Minibinder design against a bacterial nucleotidyltransferase domain-containing protein

Target sequence: MTDYLLDILRKRLASEKSVSFAYLFGSHARQTTGNLSDIDIAIFLGGNVDFFHYRLKLAESIEKMIGGYKVDIIVLNRATPLLAHEIVKTGVLLKENKDARIDFEIKSLQEYLDTQYLRDTQRLYIKKQLNEGTYFG

Starting binder sequence: MSEKSKRRLKILISIAAKRSPRDYDILKRLKARVDDADLKELPEIIEEVLAILAPHAEQFAEIFRLLERFYEDVKEEAEEQ

Folding the sequences together gives this model.
């Protein structure tokens, strides 16, 4: 992702009053671009908006503005804990709302760690049961 | 204002304490200090939490990274006051 393109995206999202904060994520955030010119944007919506229609209209608008890219938009309000954590961990901020962002990041970390701990515990017990079952047949 | 930052810091300390039996008591004491702190004192408390977690940073990579980001946010807020 070029600094020029990042600046364009930041200016465009600054005008979106319903977008509280936003990240660029995926291959462009990690600066690993392939032949596909996809831009992955995650937004956190405030106010009373239709998430489905809002993201589609915004994606179309950005595609028309920058040209030559396919834009995919994820609404963070409904993201899974794993996806939210990955976006927070690897994403590049496009729009800042400090209070909302900090609270979301803390919640996302808490949810990620809670589900990871449970899965790790279950995996350990499954592995232990398989070893003990092998002994008994 | 400062009540939000205190609440957030207490949550972050609790996450770390839950996952560090060896540091549990000292982290609990730091959490209690947050209640009596004002906004200008929070960066020092965060620094102490980071120092406790730093020897085990690989184990606490996720919370450590978030605490570092939060530390900068709180420092900016305290300077504006």
């Amino acid at each position: 992702m070029t600094d020029y393109l990042l600046d364009i995206l930041r200016k465009r999202l600054a005008s979106e009053k319903s977008v509280s904060f936003a990240y660029l994520f995926g291959s462009h955030a990690r600066q690993t671009t392939g032949n596909l010119s996809d831009i992955d944007i995650a937004i956190f919506l405030g106010g009373n908006v239709d998430f489905f229609h809002y993201r589609l209209k915004l994606a179309e608008s950005i595609e028309k503005m920058i040209g030559g890219y396919k834009v995919d938009i994820i609404v963070l309000n409904r993201a899974t804990p794993l996806l939210a954590h990955e976006i927070v961990k690897t994403g590049v901020l496009l729009k800042e709302n400090k209070d909302a962002r900090i609270d979301f990041e803390i919640k996302s970390l808490q949810e990620y760690l809670d589900t990871q701990y449970l899965r790790d515990t279950q995996r350990l017990y499954i592995k232990k049961q398989l070893n003990e079952g092998t002994y008994f047949g | 204002m400062s009540e939000k930052s205190k609440r957030r810091l207490k949550i972050l300390i609790s996450i770390a304490a839950k996952r560090s039996p060896r540091d549990y008591d000292i982290l609990k004491r730091l959490k209690a200090r947050v209640d009596d702190a004002d906004l200008k004192e929070l960066p020092e408390i965060i620094e102490e939490v980071l120092a406790i977690l730093a020897p085990h940073a690989e184990q606490f990579a996720e919370i450590f990274r978030l605490l570092e980001r939060f530390y900068e946010d709180v420092k900016e807020e305290a300077e504006e006051q």

All structures and effects on binding described here are computed from models of the interface, not measured.

What happens when Glu62Lys is made in the fourth helix of the starting binder? Predicted affinity falls sharply. In the parent, the best design so far, Glu62 hydrogen-bonds to and rests against the target's His85 and forms a salt bridge with its Lys89. With lysine there, the complex cannot be modelled reliably. Replacing an attractive charge beside Lys89 with a repulsive one is a likely cause, and the parent stays.

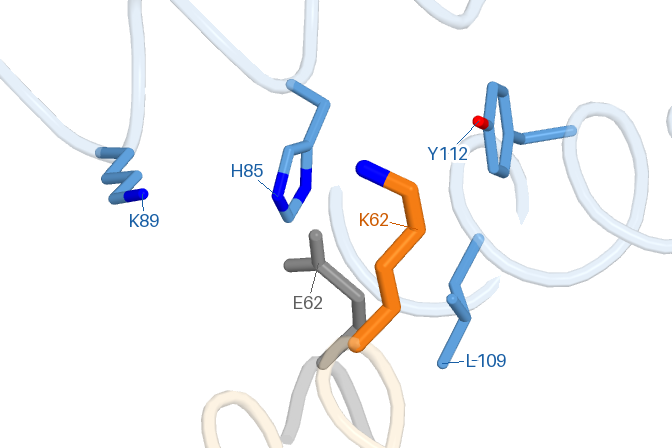
Glu62Lys near His85 and Lys89, with the old side chain in gray, the new one in orange and the target's residues in blue. In every panel, a dashed line is a polar contact in that particular model; only those that persist from model to model count as bonds in the text.

How does a design with Arg8Gln, in the first helix, and Glu62Asp compare? Its predicted binding is weaker, so neither edit is kept. Arg8 forms salt bridges with the target's Asp99 and Asp103. Glutamine hydrogen-bonds to Asp103 and still lies against Ile102 and Ile106, but lets go of Asp99. Asp62 keeps the hydrogen bond to His85 but touches Lys89 without a salt bridge. The binder's Arg7 and Arg19 also lose their salt bridges, so the cost may be spread across the interface.

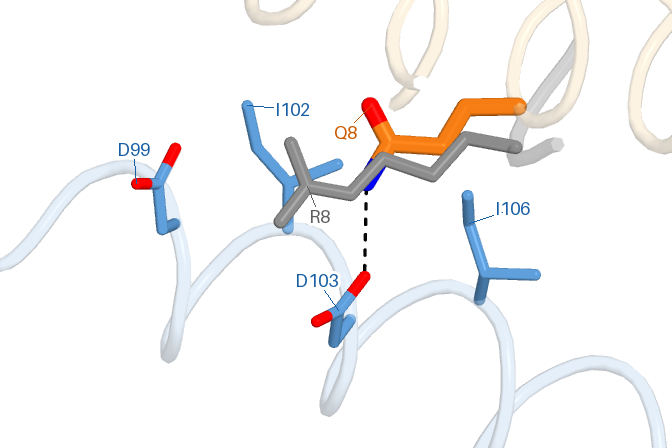
The Arg8Gln edit beside the target's Asp99, Ile102, Asp103 and Ile106.

What does Arg8Gln do on its own? Predicted affinity is essentially unchanged, and the parent is retained. Glutamine gives up arginine's salt bridges, but this time it preserves the hydrogen bond to the target's Asp99 backbone, as well as bonding to Asp103 and contacting Ile102 and Ile106. A neutral polar side chain seems adequate here, which suggests that the previous loss involved Glu62Asp or the pairing of the two edits.

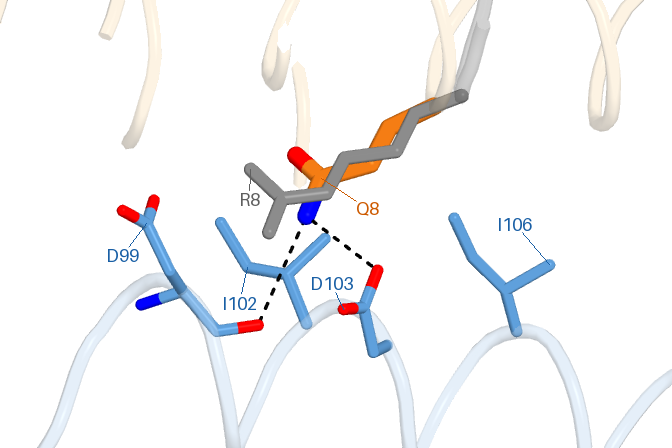
Arg8Gln among the target's Asp99, Ile102, Asp103 and Ile106.

What follows from combining Lys4Arg with Glu62Leu? The pair is computed to be strongly unfavorable and is dropped. No dependable bound structure emerges, so only the old contacts offer clues. Lys4 pairs with the target's Asp99, which arginine could in principle also do. Leucine can replace neither Glu62's hydrogen bond to His85 nor its salt bridge to Lys89, making it the likelier culprit, though this design does not separate the edits.

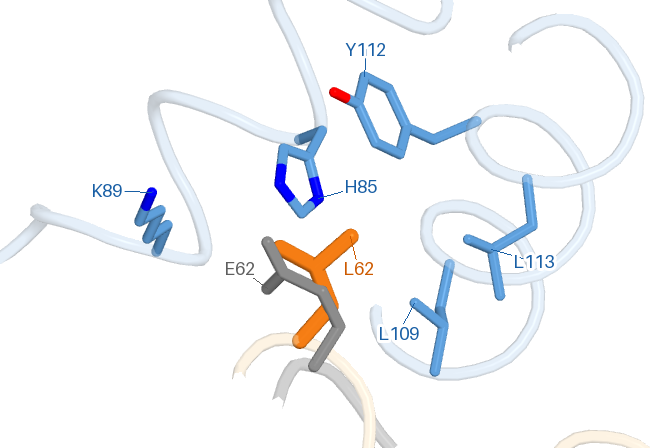
Glu62Leu with the target's His85, Lys89, Leu109 and Tyr112.

How does the binder fare with Glu62Asp and Arg65Phe, both in the fourth helix? The modelled interaction gets stronger, and this design becomes the parent. Asp62 maintains both the hydrogen bond to the target's His85 and the salt bridge to Lys89. Arg65 only grazed Lys89, whereas phenylalanine settles against Val88 and Lys89, and the binder's Ile63 picks up the target's Leu113. An aromatic ring plausibly suits valine and the hydrocarbon stem of lysine better than another positive charge does, although the gain belongs to the two edits together.

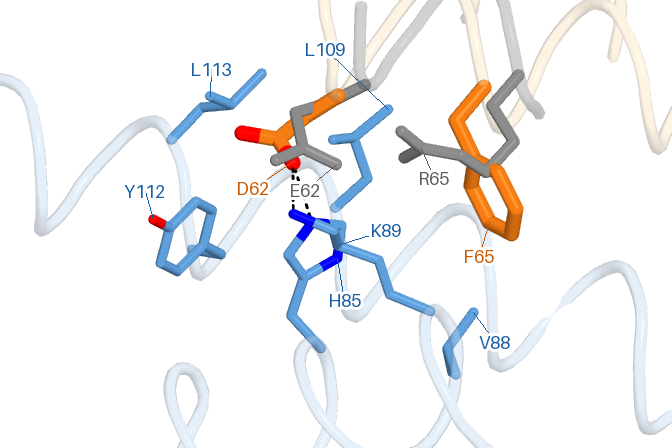
Glu62Asp and Arg65Phe near the target's His85, Val88 and Lys89.

With Phe65 in place, what is the effect of Asp62Leu? Predicted binding is much weaker, so aspartate stays. Leucine makes contact with the target's His85 and Leu109, but the hydrogen bond and salt bridge are gone, and the binder's Leu66 comes away from Ile106. This single edit suggests that hydrophobic contact cannot stand in for the polar interactions at position 62.

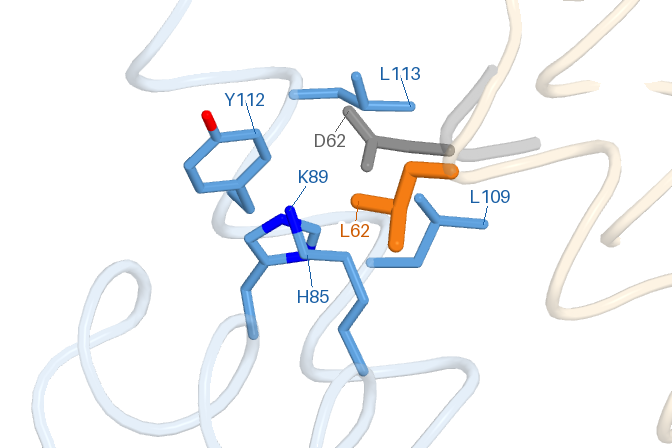
Asp62Leu beside the target's His85, Lys89 and Leu109.

What comes of Arg19Trp in the first helix together with Phe70Met in the fourth? Predicted affinity drops steeply, and both are discarded. In the parent, Arg19 lies along the target's Leu113 and pairs with Asp114, while Phe70 covers Ile102. The edited binder has no trustworthy placement on the target. Tryptophan removes a charge partner and methionine swaps a rigid ring for a flexible chain, so either could be responsible.

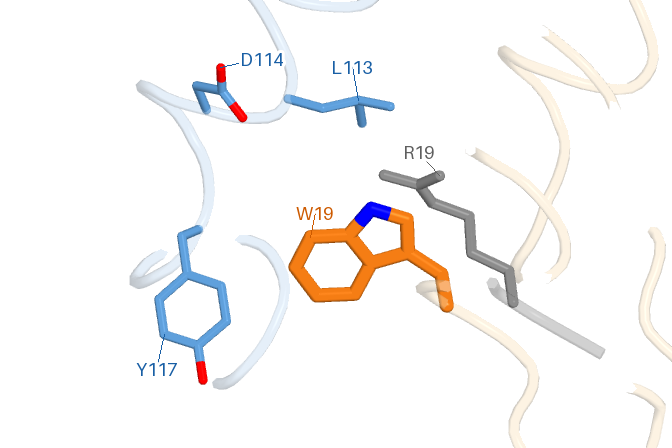
Arg19Trp near the target's Leu113, Asp114 and Tyr117.

How do Ile11Leu and Phe65Arg affect the design? Together they are computed to be highly unfavorable, leaving the parent in place. Leu11 contacts the target's Ile106, which Ile11 hardly reached. Arg65 touches Lys89 and hydrogen-bonds to its backbone, but the contact with Val88 disappears, as does that between the binder's Ile63 and the target's Leu113. The result fits a useful role for the ring at position 65, though Ile11Leu may share the blame.

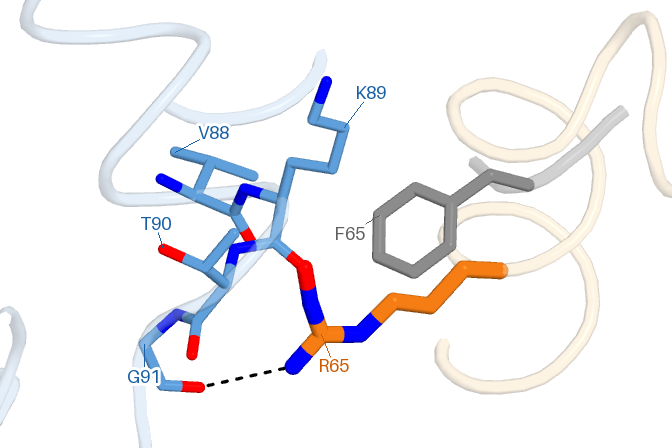
Phe65Arg next to the target's Val88 and Lys89.

What about Met1Ser, at the binder's amino terminus, with Arg29Glu in its second helix? Predicted affinity rises, and both edits pass into the new parent. Neither position has a consistent contact with the target before or after, so the contacts do not explain the gain. An effect on the binder's fold or overall charge is conceivable.

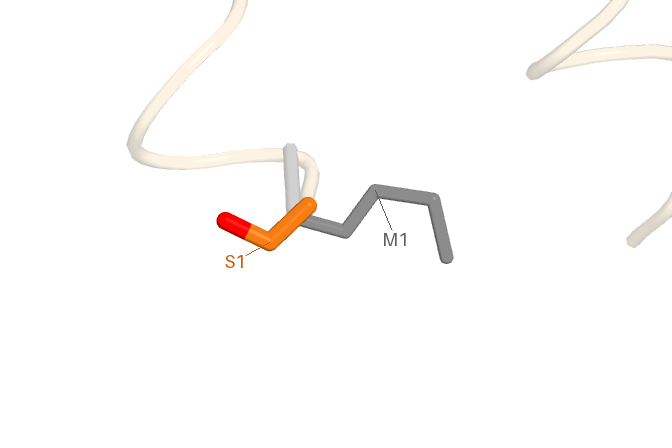
Met1Ser, with no target residue near enough to be drawn.

What happens with Ile15Leu in the first helix and Asp73Pro in the fourth? The modelled interaction gets far weaker, and the parent is unchanged. Leu15 extends isoleucine's contact with the target's Gln110 to include Leu109 and Leu113. Pro73 still touches Ile102 but loses aspartate's salt bridge to Arg101. Proline also lacks the backbone hydrogen that helical bonding needs, so it may disturb the helix enough to outweigh any benefit from leucine.

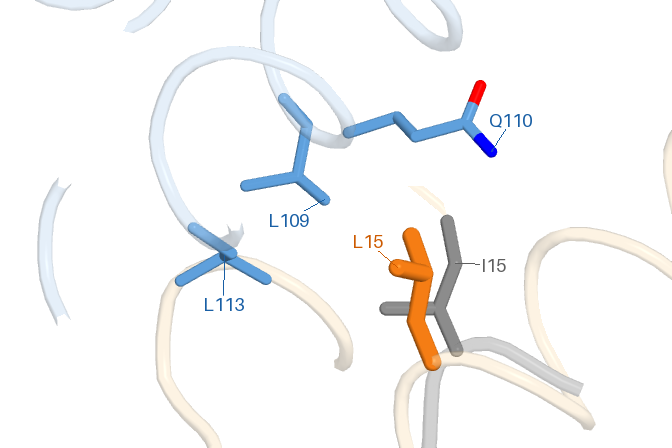
Ile15Leu against the target's Leu109, Gln110 and Leu113.

How does the first helix respond to Arg8Val and Ile15Lys? Predicted binding is far weaker, with no convincing model of the complex, and neither edit is carried forward. Valine cannot make the side-chain hydrogen bonds that arginine and glutamine both offer the target's acidic patch at Asp99 and Asp103. Lysine puts a charge where Ile15 rested on Gln110, near the nonpolar Leu109 and Leu113. Either change could account for the loss.

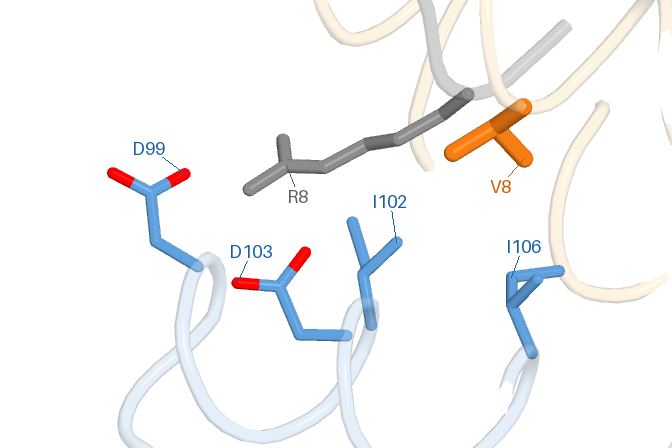
Arg8Val facing the target's Asp99, Ile102, Asp103 and Ile106.

What does Leu66Ile do in the fourth helix? This edit is computed to be favorable, and it joins the parent. Leucine touched the target's Glu105, Ile106 and Leu109. Isoleucine keeps Leu109 and contacts His85 instead of the others, while the binder's Ile63 also comes to rest on Leu109. The two side chains are equal in size and similarly hydrophobic, so the gain probably comes from a better fit of shape between His85 and Leu109.

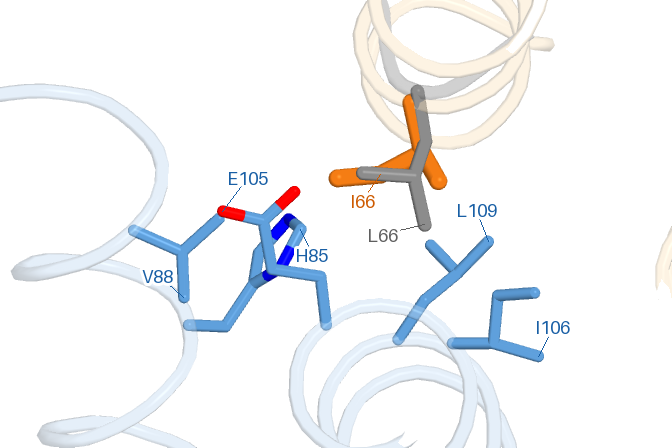
Leu66Ile among the target's His85, Glu105, Ile106 and Leu109.

How does a design carrying Lys18Ser and Asp62Gln compare? Predicted affinity falls, so it is set aside. In the current parent, Lys18 in the first helix forms a salt bridge with the target's Asp114, while serine makes no lasting contact. Gln62 still lies against His85 and Tyr112 but has neither the hydrogen bond to His85 nor the salt bridge to Lys89, and the binder's Ile66 slips off His85. Both edits remove a charge pair, and their shares of the loss are unknown.

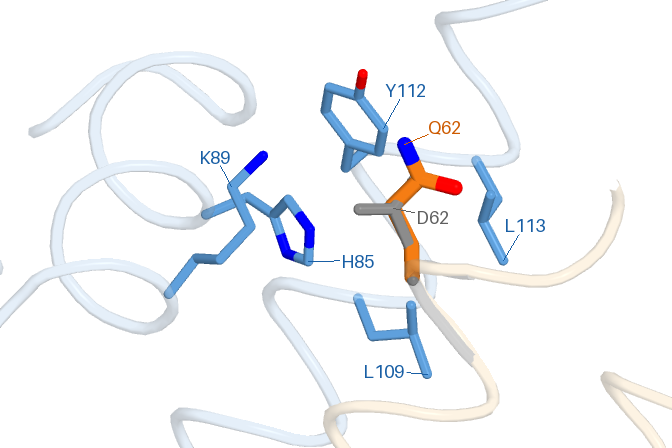
Asp62Gln by the target's His85, Lys89 and Tyr112.

What results from Phe65Asp with Arg69Tyr, a turn further along the same helix? The modelled interaction weakens greatly, and the parent stands. Asp65 abandons the ring's contacts with the target's Val88 and Lys89 and forms no steady replacement. Tyr69 removes the like-charge encounter between Arg69 and the target's Arg101 and lies against Arg101, Ile102 and Glu105, but it trades the salt bridge to Glu105 for a hydrogen bond. The binder's Lys18 and Arg19 also lose Asp114, suggesting a wider shift that tyrosine's new contacts do not make up for.

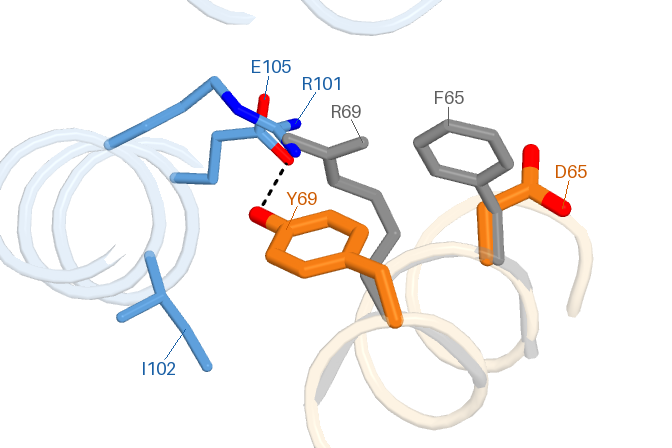
The Arg69Tyr and Phe65Asp design near the target's Arg101, Ile102 and Glu105, with the old binder laid onto the new pose.

What is the effect of Leu12Met together with Ile66Lys? Predicted affinity falls a long way, and neither is adopted. The parent's Leu12 sits on the target's Ile106, and its Ile66 on His85 and Leu109, but the new binder cannot be positioned with any certainty. Methionine remains hydrophobic, whereas lysine brings a charge into a largely nonpolar contact. Ile66Lys is therefore the more suspect edit, though it is not tested alone.

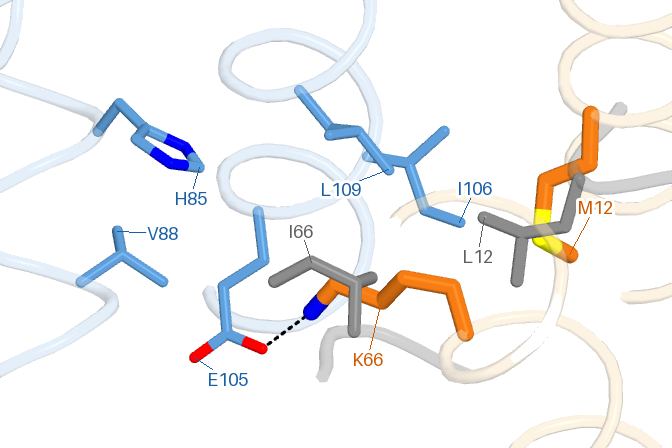
Ile66Lys, from the design that also carries Leu12Met, near the target's His85, Ile106 and Leu109.

And how do Ile66Val and Phe70Ile fare? Predicted binding is markedly weaker, so the parent is kept. Valine loses isoleucine's contacts with the target's His85 and Leu109 and merely brushes Glu105 and Ile106. Ile70 still touches Ile102, but with a smaller side chain, and the salt bridges from the binder's Lys18 and Arg19 to Asp114 vanish. Shrinking both residues may leave the interface underfilled, even though both stay hydrophobic.

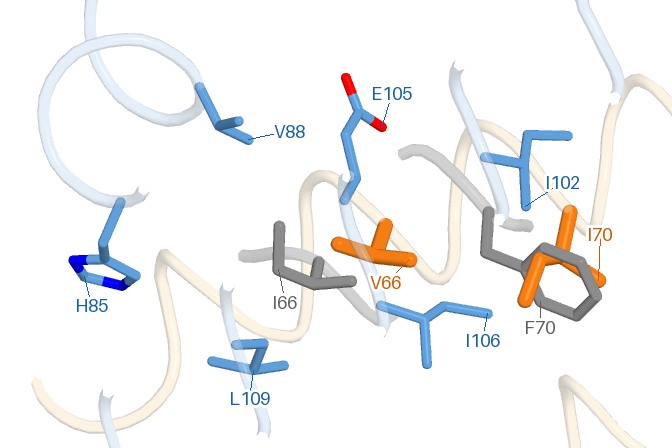
Ile66Val and Phe70Ile opposite the target's His85, Ile102, Ile106 and Leu109.

The best design overall carries Met1Ser, Arg29Glu, Glu62Asp, Arg65Phe and Leu66Ile. Its interface is modelled with confidence, and its predicted binding is much stronger than that of the starting binder.

Final binder sequence: SSEKSKRRLKILISIAAKRSPRDYDILKELKARVDDADLKELPEIIEEVLAILAPHAEQFADIFFILERFYEDVKEEAEEQ

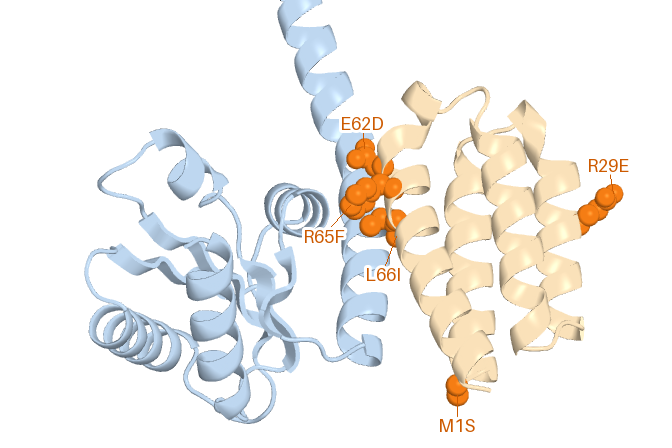
The whole final complex, with the target in pale blue, the binder in pale orange and the side chains that differ from the start as orange spheres.

On this target, the predictions favor a well-filled hydrophobic center bordered by complementary charges, supplied by the binder's first and fourth helices. The clearest preferences are an acidic residue at binder position 62, facing the target's His85 and Lys89, and isoleucine over leucine at 66, against His85 and Leu109. Evidence from paired edits also supports phenylalanine at 65, on Val88 and Lys89, and at 70, on Ile102. The binder's Leu12, Ile15 and Ile63 complete the nonpolar surface.

Around that center, the favored design pairs the binder's Arg8 with the target's Asp99 and Asp103, Lys18 and Arg19 with Asp114, Arg69 with Glu105, and Asp73 with Arg101. Position 8 also accepts glutamine when it is the only edit. The predictions argue most directly against lysine or leucine at 62. Less certainly, because the edits came in pairs, they discourage a charge at 15, 65 or 66, smaller side chains at 66 and 70, valine at 8, proline at 73, and giving up the salt bridges to Asp114.